# Design review: a helical minibinder against a clostridial hemerythrin domain

The target is a hemerythrin domain-containing protein from Clostridia, possibly a single domain of it. The site is a largely helical surface with exposed aromatic and methionine side chains among lysines and glutamines.

Target sequence: MTIALLQKQHEQIHEIIQELLHVPQEKLEEKAFDISMKIGQLAGVLLFHLQSEDKFLYPNLMEHENSHIRSTAVAFTEEMGNLGEKFSAFKAKYMQPKNIKANPEKFRQDLGEIVAELKNRIEREEMELYPLLGK

Starting binder, 76 residues: SKEARKFIKILVEIAIEEFDEDLKDIIEFIKKDTTLPPKQKRRFYAKLKQSRKNMKNNFETILELAEEELEEEEKQ

Predicted complex (target, then binder):
Amino acid sequence: MTIALLQKQHEQIHEIIQELLHVPQEKLEEKAFDISMKIGQLAGVLLFHLQSEDKFLYPNLMEHENSHIRSTAVAFTEEMGNLGEKFSAFKAKYMQPKNIKANPEKFRQDLGEIVAELKNRIEREEMELYPLLGK
Amino acid sequence: SKEARKFIKILVEIAIEEFDEDLKDIIEFIKKDTTLPPKQKRRFYAKLKQSRKNMKNNFETILELAEEELEEEEKQ
């Protein structure tokens, strides 16, 4: 798995997230089915990406010859390693369009929270981890 | 390595299965909805079919890139 492929996945994830964030608050009920379908698209890319990192990349880096890379991988795993579970819970709830319709304000809040965690992980990977691994 | 390629293939298979289960769930929610006109339901089904095709193509690209990377490593 190359860093370039992981960065391409980050770009795909950002694009889908922007589409979700651009739905105006007043249209969330109207577009609930479209939003649920878009969440499914996000899940397909995002959960594969996170599993690739959490179950393959990070464990291998914890055995890296460079102690700084090892420490970084351990810290990322401890701090952000449960993001896949958090996103799966978000997906399970909002793949049901009725849950978006029932409380659009809650949906917007929950989306904002999971997006903030996703952006934080992506930014830290691109700024702190991927440069240590080279190209 | 051959182990990395096997691992990626397993992850892709799991991801496709998970995506197909999600599509099945959304299809059921559309079927059971009483507010959507039949024409709208058919439009959503068509969107889901296209989404499945696009997702499978995306995973096939990932597998091709992983295979190309392995071939380059074997030449060195």

The binder lays two helices along the site, from target F33 and M95, past M37 and Q41, to F48 and F56. All structures and binding effects here are computed estimates, untested by experiment. Each mutant is made from and compared with the parent, the best design so far.

## 1. D22T

Binder D22, in helix 1, forms a salt bridge with target K91 and rests against K91 and M95. The D22T mutant is predicted to bind far less avidly than the parent and is dropped. It cannot be placed reliably on the target, so whether losing the salt bridge is the cause remains unclear.

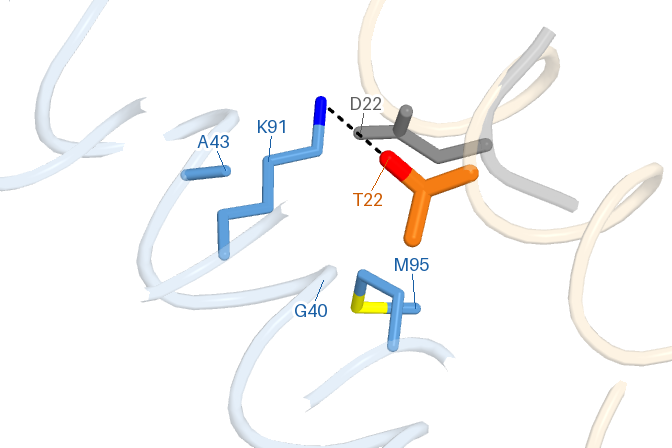
D22T near target G40, K91 and M95, with the old side chain gray, the new one orange and target residues blue. Only one of the repeated predictions is pictured each time, with dashes for its possible hydrogen bonds; a bond that most other predictions lack is treated as absent in the text.

## 2. N58F

Binder N58, in helix 2, hydrogen-bonds to target Q12. Modeling suggests that the binder gains affinity with N58F, and this mutant becomes the parent. F58 lies against target Q9, Q12 and V45, while binder F19 picks up target Q41. Covering the valine and the glutamines' aliphatic stems with a ring probably repays the lost hydrogen bond.

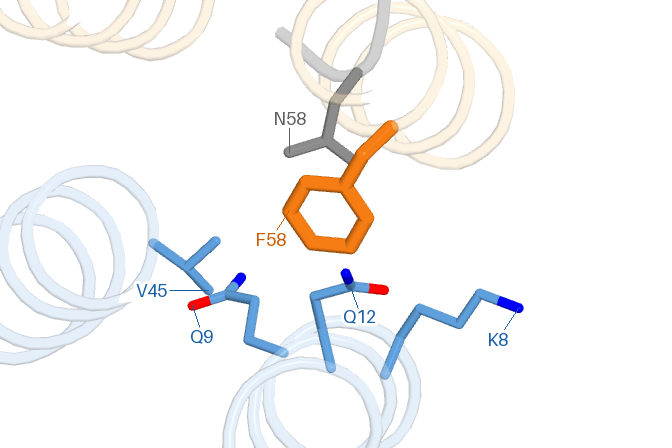
N58F with target K8, Q9, Q12 and V45.

## 3. V12A

Binder V12, in helix 1, touches target F48. V12A is expected to improve affinity and is carried forward. A12 still meets that ring, and binder I8 now reaches it too. The smaller side chain may let the helix settle around target F48, and alanine also favors helices more than valine does.

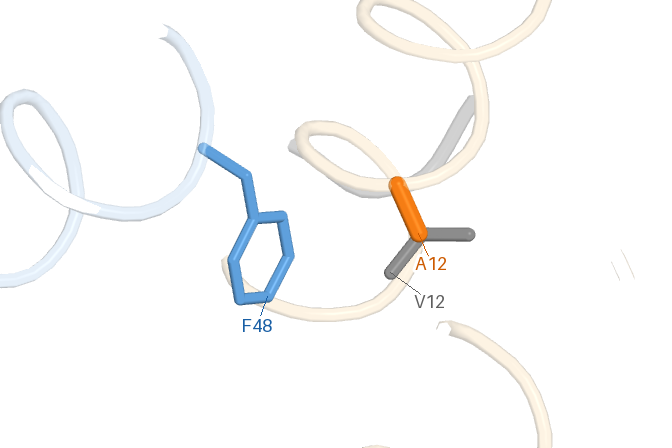
V12A beside target F48.

## 4. A4F, F7V and M55L

In binder helix 1, A4 touches target F56, and F7 touches K55 and F56. In helix 2, M55 covers target Q41, G44 and V45. The predicted call is no real change in binding, so the parent stays. F4 adds target M1, V7 keeps both partners, and L55 retains only G44. Gains and losses may cancel.

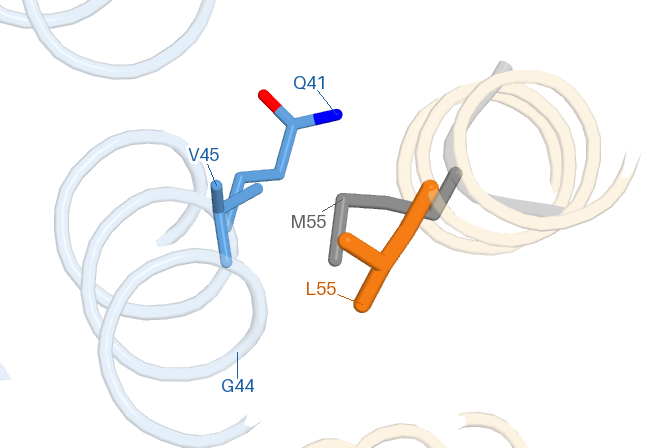
M55L with target Q41, G44 and V45.

## 5. M55R

Binder M55, lying over target Q41, G44 and V45, now changes alone. In summary, M55R is a large predicted setback and is discarded. No dependable bound structure emerges. Plausibly, the shallow glycine and valine patch offers nothing to compensate a buried charge.

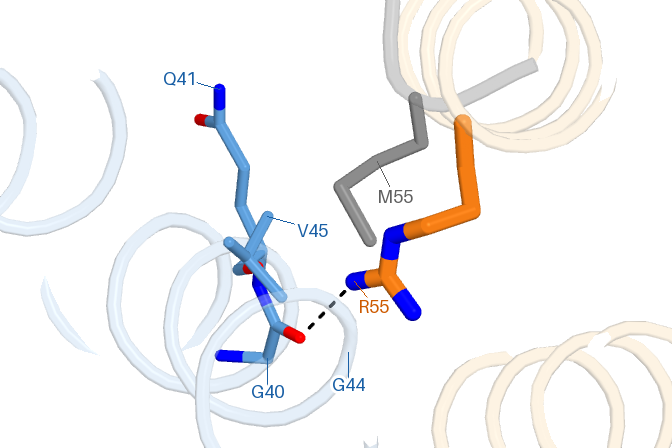
M55R with target G40, Q41, G44 and V45.

## 6. L65R

Binder L65, late in helix 2, sits against target L5 and K8. The L65R mutant is expected to bind far less avidly than the parent, which stays. R65 keeps target L5 but loses K8, and binder I8 leaves target F56. A positive charge probably fits poorly beside a leucine and a lysine.

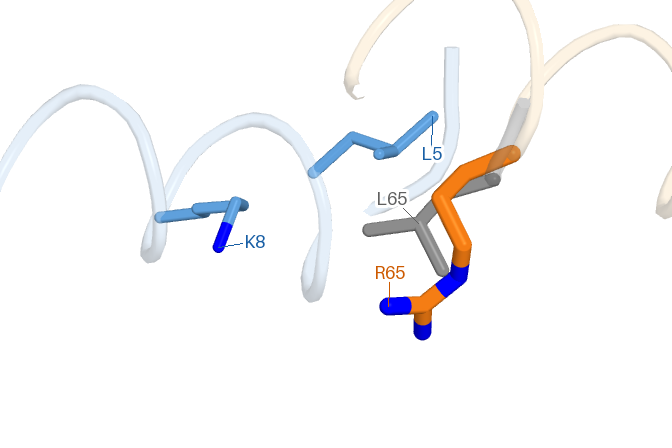
L65R with target L5 and K8.

## 7. L65W

The same binder leucine, on target L5 and K8, becomes tryptophan. Modeling suggests a large loss of affinity, and the leucine stays. W65 touches target M1 and L5 but not K8, while binder I8 loses target F56 and binder A12 loses target F48. The bulky ring may shift the binder, suggesting that shape matters here as well as hydrophobicity.

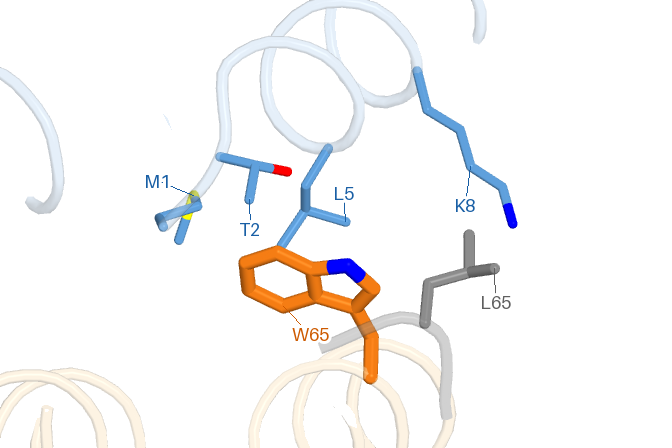
L65W with target M1, T2, L5 and K8.

## 8. A4E

Binder A4, near the start of helix 1, contacts target F56. A4E leaves predicted affinity about as it is and is not adopted. E4 keeps the contact, though binder F58 loses target V45. At this edge of the interface, the carboxylate can probably remain in water.

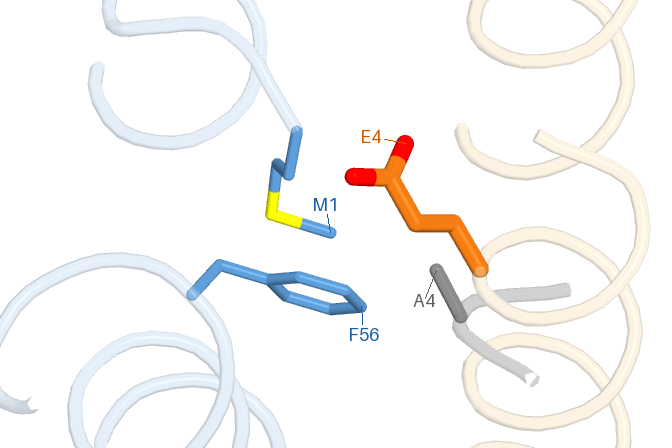
A4E with target M1 and F56.

## 9. F29I, M55Q and F59V

Binder F29, in helix 1, meets target Q96 and P97. In helix 2, M55 covers target Q41, G44 and V45, and F59 meets target F48. The prediction is reduced binding, so the parent stands.

I29 keeps its partners. Q55 touches only target G44, hydrogen-bonding to its backbone, and V59 makes no lasting contact. Binder I8 and A12 also lose target F48, although binder A15 gains it. Thinner cover of that ring may contribute, but no substitution can be singled out.

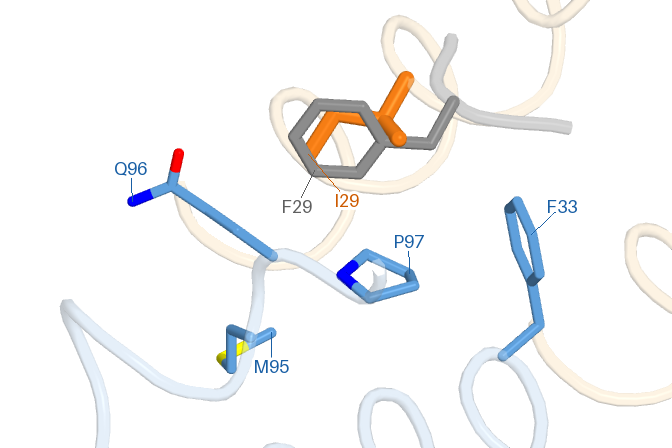
F29I with target F33, M95, Q96 and P97.

## 10. I8L, F44L and N54E

Binder I8, in helix 1, touches target M1, F48 and F56. In helix 2, F44 touches target F33 and D34, while N54 has no consistent partner. Taken together, the substitutions are a predicted improvement, and all three enter the parent.

L8 keeps the same partners, and L44 lies on target F33 and M37. E54 forms a salt bridge with target K38 and a hydrogen bond with Q41. Binder R43 also pairs with target D34, despite nearing the like-charged K31. The added charge pairs are a plausible source of the gain, though either leucine may help.

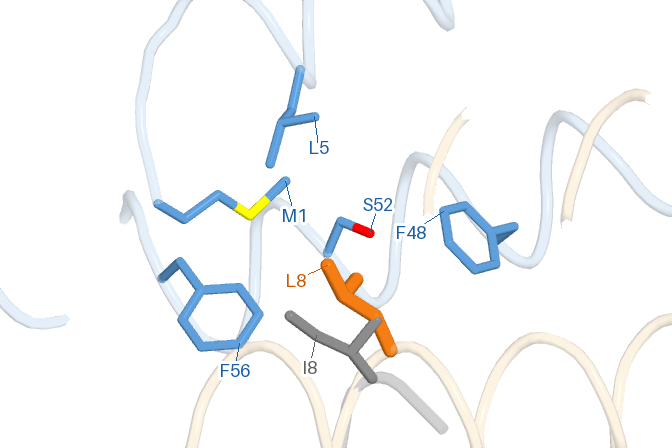
I8L with target M1, L5, F48, S52 and F56.

## 11. A4E, D22V and L48S

Binder A4 touches target F56, binder D22 pairs with target K91 and touches M95, and binder L48, in helix 2, meets target M37. This mutant is predicted to bind about as well as the parent, which is retained. E4 adds packing and a hydrogen bond to target M1, the bond going to its backbone. V22 keeps target M95, and S48 keeps M37. The K91 salt bridge seems dispensable here, unless E4 offsets its loss.

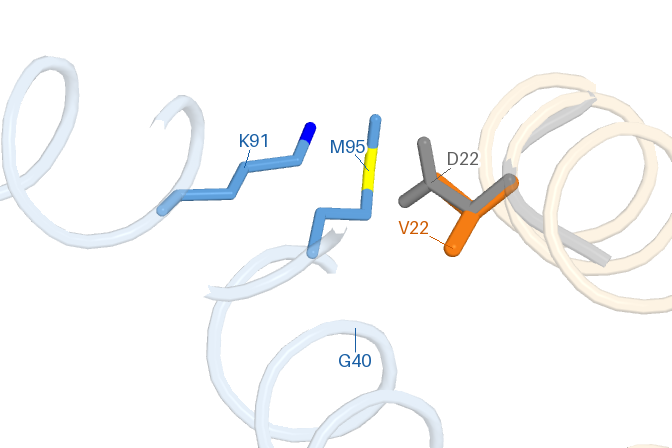
D22V with target G40, K91 and M95.

## 12. L11P, D33E and F58M

Binder L11, in helix 1, touches target F48 and Q51. Binder loop residue D33 touches target F33 and pairs with K101, while binder F58 covers target Q9, Q12 and V45. Modeling suggests that the binder loses affinity, and the mutant is set aside.

P11 keeps its partners, E33 disengages, and M58 meets target Q12 and I16. Proline may strain the helix, but the missing salt bridge or aromatic ring could equally be responsible.

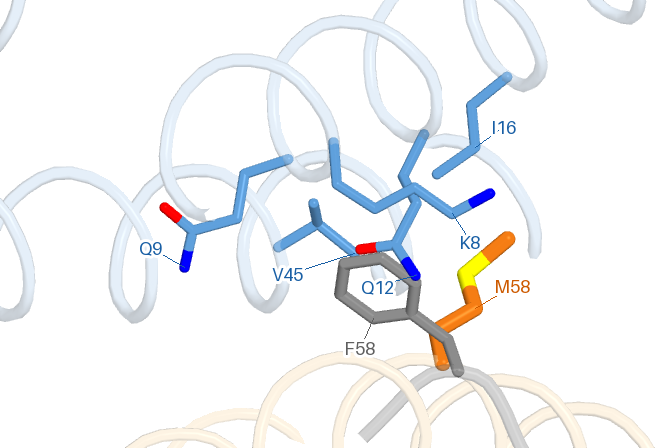
F58M with target Q9, Q12, I16 and V45.

## 13. A4E, F29A and S51A

Binder A4 meets target F56, binder F29 meets target Q96 and P97, and binder S51, in helix 2, hydrogen-bonds through its backbone to target Q41. The set leaves computed affinity essentially unchanged and is not kept. E4 bonds to the target M1 backbone, A29 only grazes target F33 and P97, and A51 keeps its bond while adding packing on Q41. The ring at 29 may matter little, or the new contacts may compensate.

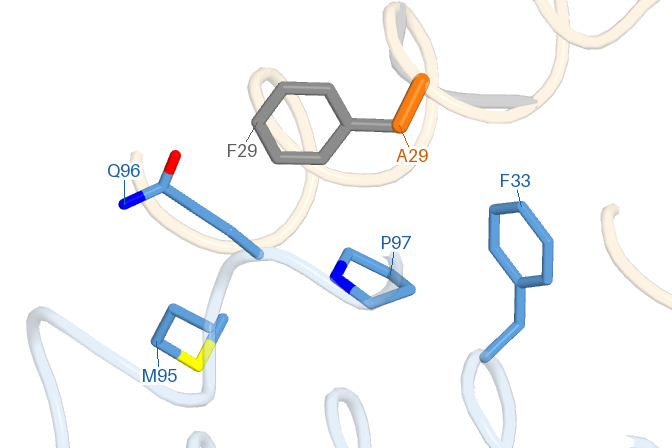
F29A with target F33, M95, Q96 and P97.

## 14. F59M

Binder F59 rests on target F48. The predicted call for F59M is no appreciable effect on binding, so phenylalanine stays. M59 keeps target F48 and adds V45, while binder F58 trades target Q9 for E15 and I16. A flexible hydrophobic chain apparently can stand in for the ring.

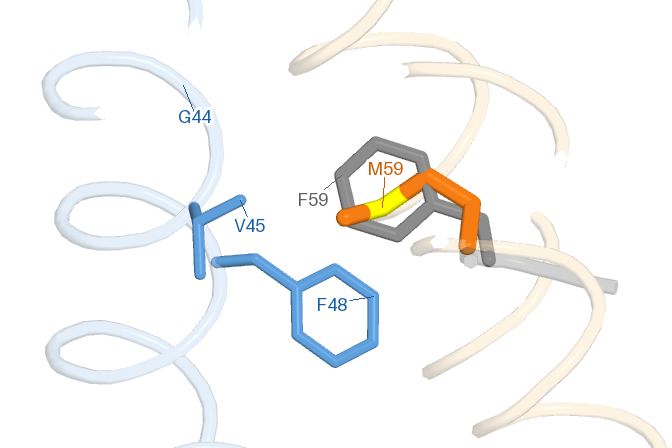
F59M with target G44, V45 and F48.

## 15. I62V

Binder I62, in helix 2, contacts target K8 and F48. Overall, I62V is modeled as a neutral change and is not adopted. V62 keeps only target F48, and binder A66 gains target L5. Preserving contact with the ring may be enough.

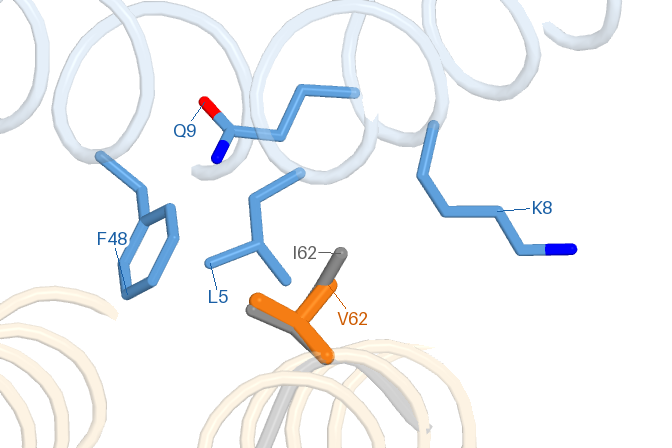
I62V with target L5, K8, Q9 and F48.

## 16. F7D, I62V and L65I

Binder F7 touches target K55 and F56, binder I62 touches target K8 and F48, and binder L65 touches target L5 and K8. The mutant is expected to bind about as well as the parent, which remains. D7 keeps both partners and adds a salt bridge with K55, V62 again loses K8, and I65 holds both L5 and K8. Isoleucine probably fits because it matches leucine's size and character.

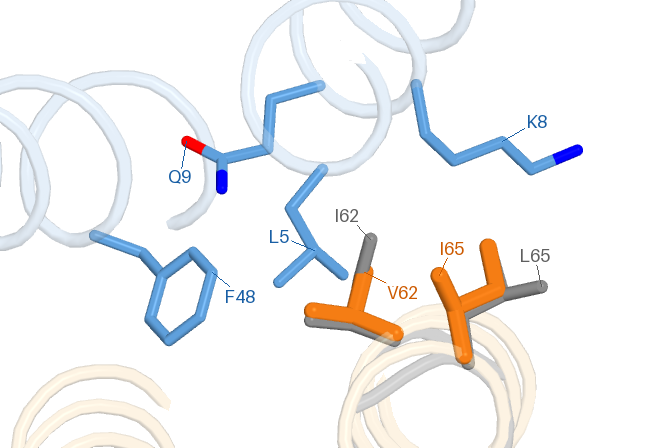
I62V and L65I with target L5, K8, Q9 and F48.

## 17. E18D

Binder E18, in helix 1, only brushes target L47. Modeling suggests that the binder retains its affinity with E18D, and the parent is unchanged. D18 sits against target L47, while binder A12 loses target F48. The position appears peripheral.

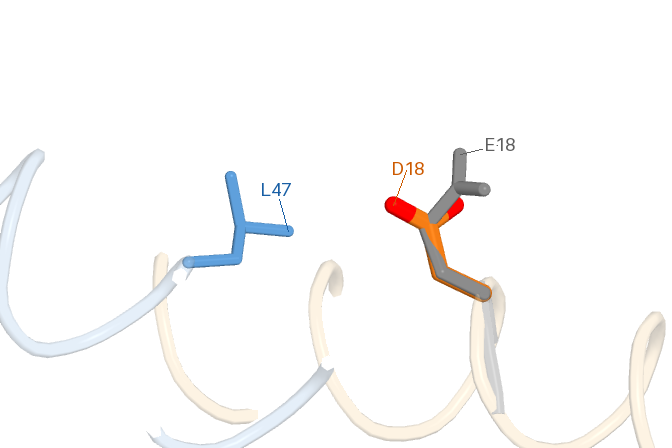
E18D beside target L47.

## The final design

The best design is mutant 10, carrying I8L, V12A, F44L, N54E and N58F. It is predicted to bind far better than the starting binder, and its interface is modeled with confidence.

Final sequence: SKEARKFLKILAEIAIEEFDEDLKDIIEFIKKDTTLPPKQKRRLYAKLKQSRKEMKNFFETILELAEEELEEEEKQ

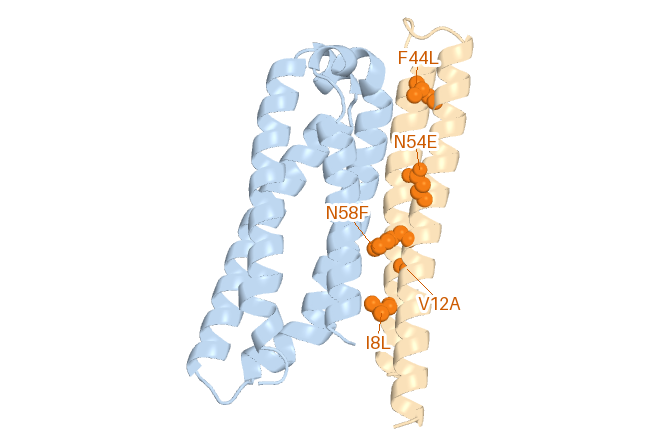
The final complex, with the target pale blue, the binder pale orange and side chains that differ from the start as orange spheres.

## What this target wants from a binder

The predictions favor hydrophobic cover around target F48, supplied by binder positions 8, 11, 12, 59 and 62. Alanine is preferred to valine at 12, while 59 accepts phenylalanine or methionine and 62 accepts isoleucine or valine. They also favor phenylalanine at binder 58 against target Q9, Q12 and V45, methionine or perhaps leucine at 55 over target G44, and a leucine-sized aliphatic residue at 65.

Toward the other end, binder I26, I30, L36 and L44 cover the patch around target F33 and M37. Binder D22, D33 and E54 pair with target K91, K101 and K38, though no single bridge is shown to be essential. Binder positions 4, 7, 18, 29, 48 and 51 look more permissive, mostly on evidence from combined substitutions.

The predictions argue against arginine at binder 55 or 65, tryptophan at 65 and threonine at 22. Proline at 11 and valine at 59 also deserve caution, although each appears only alongside other substitutions.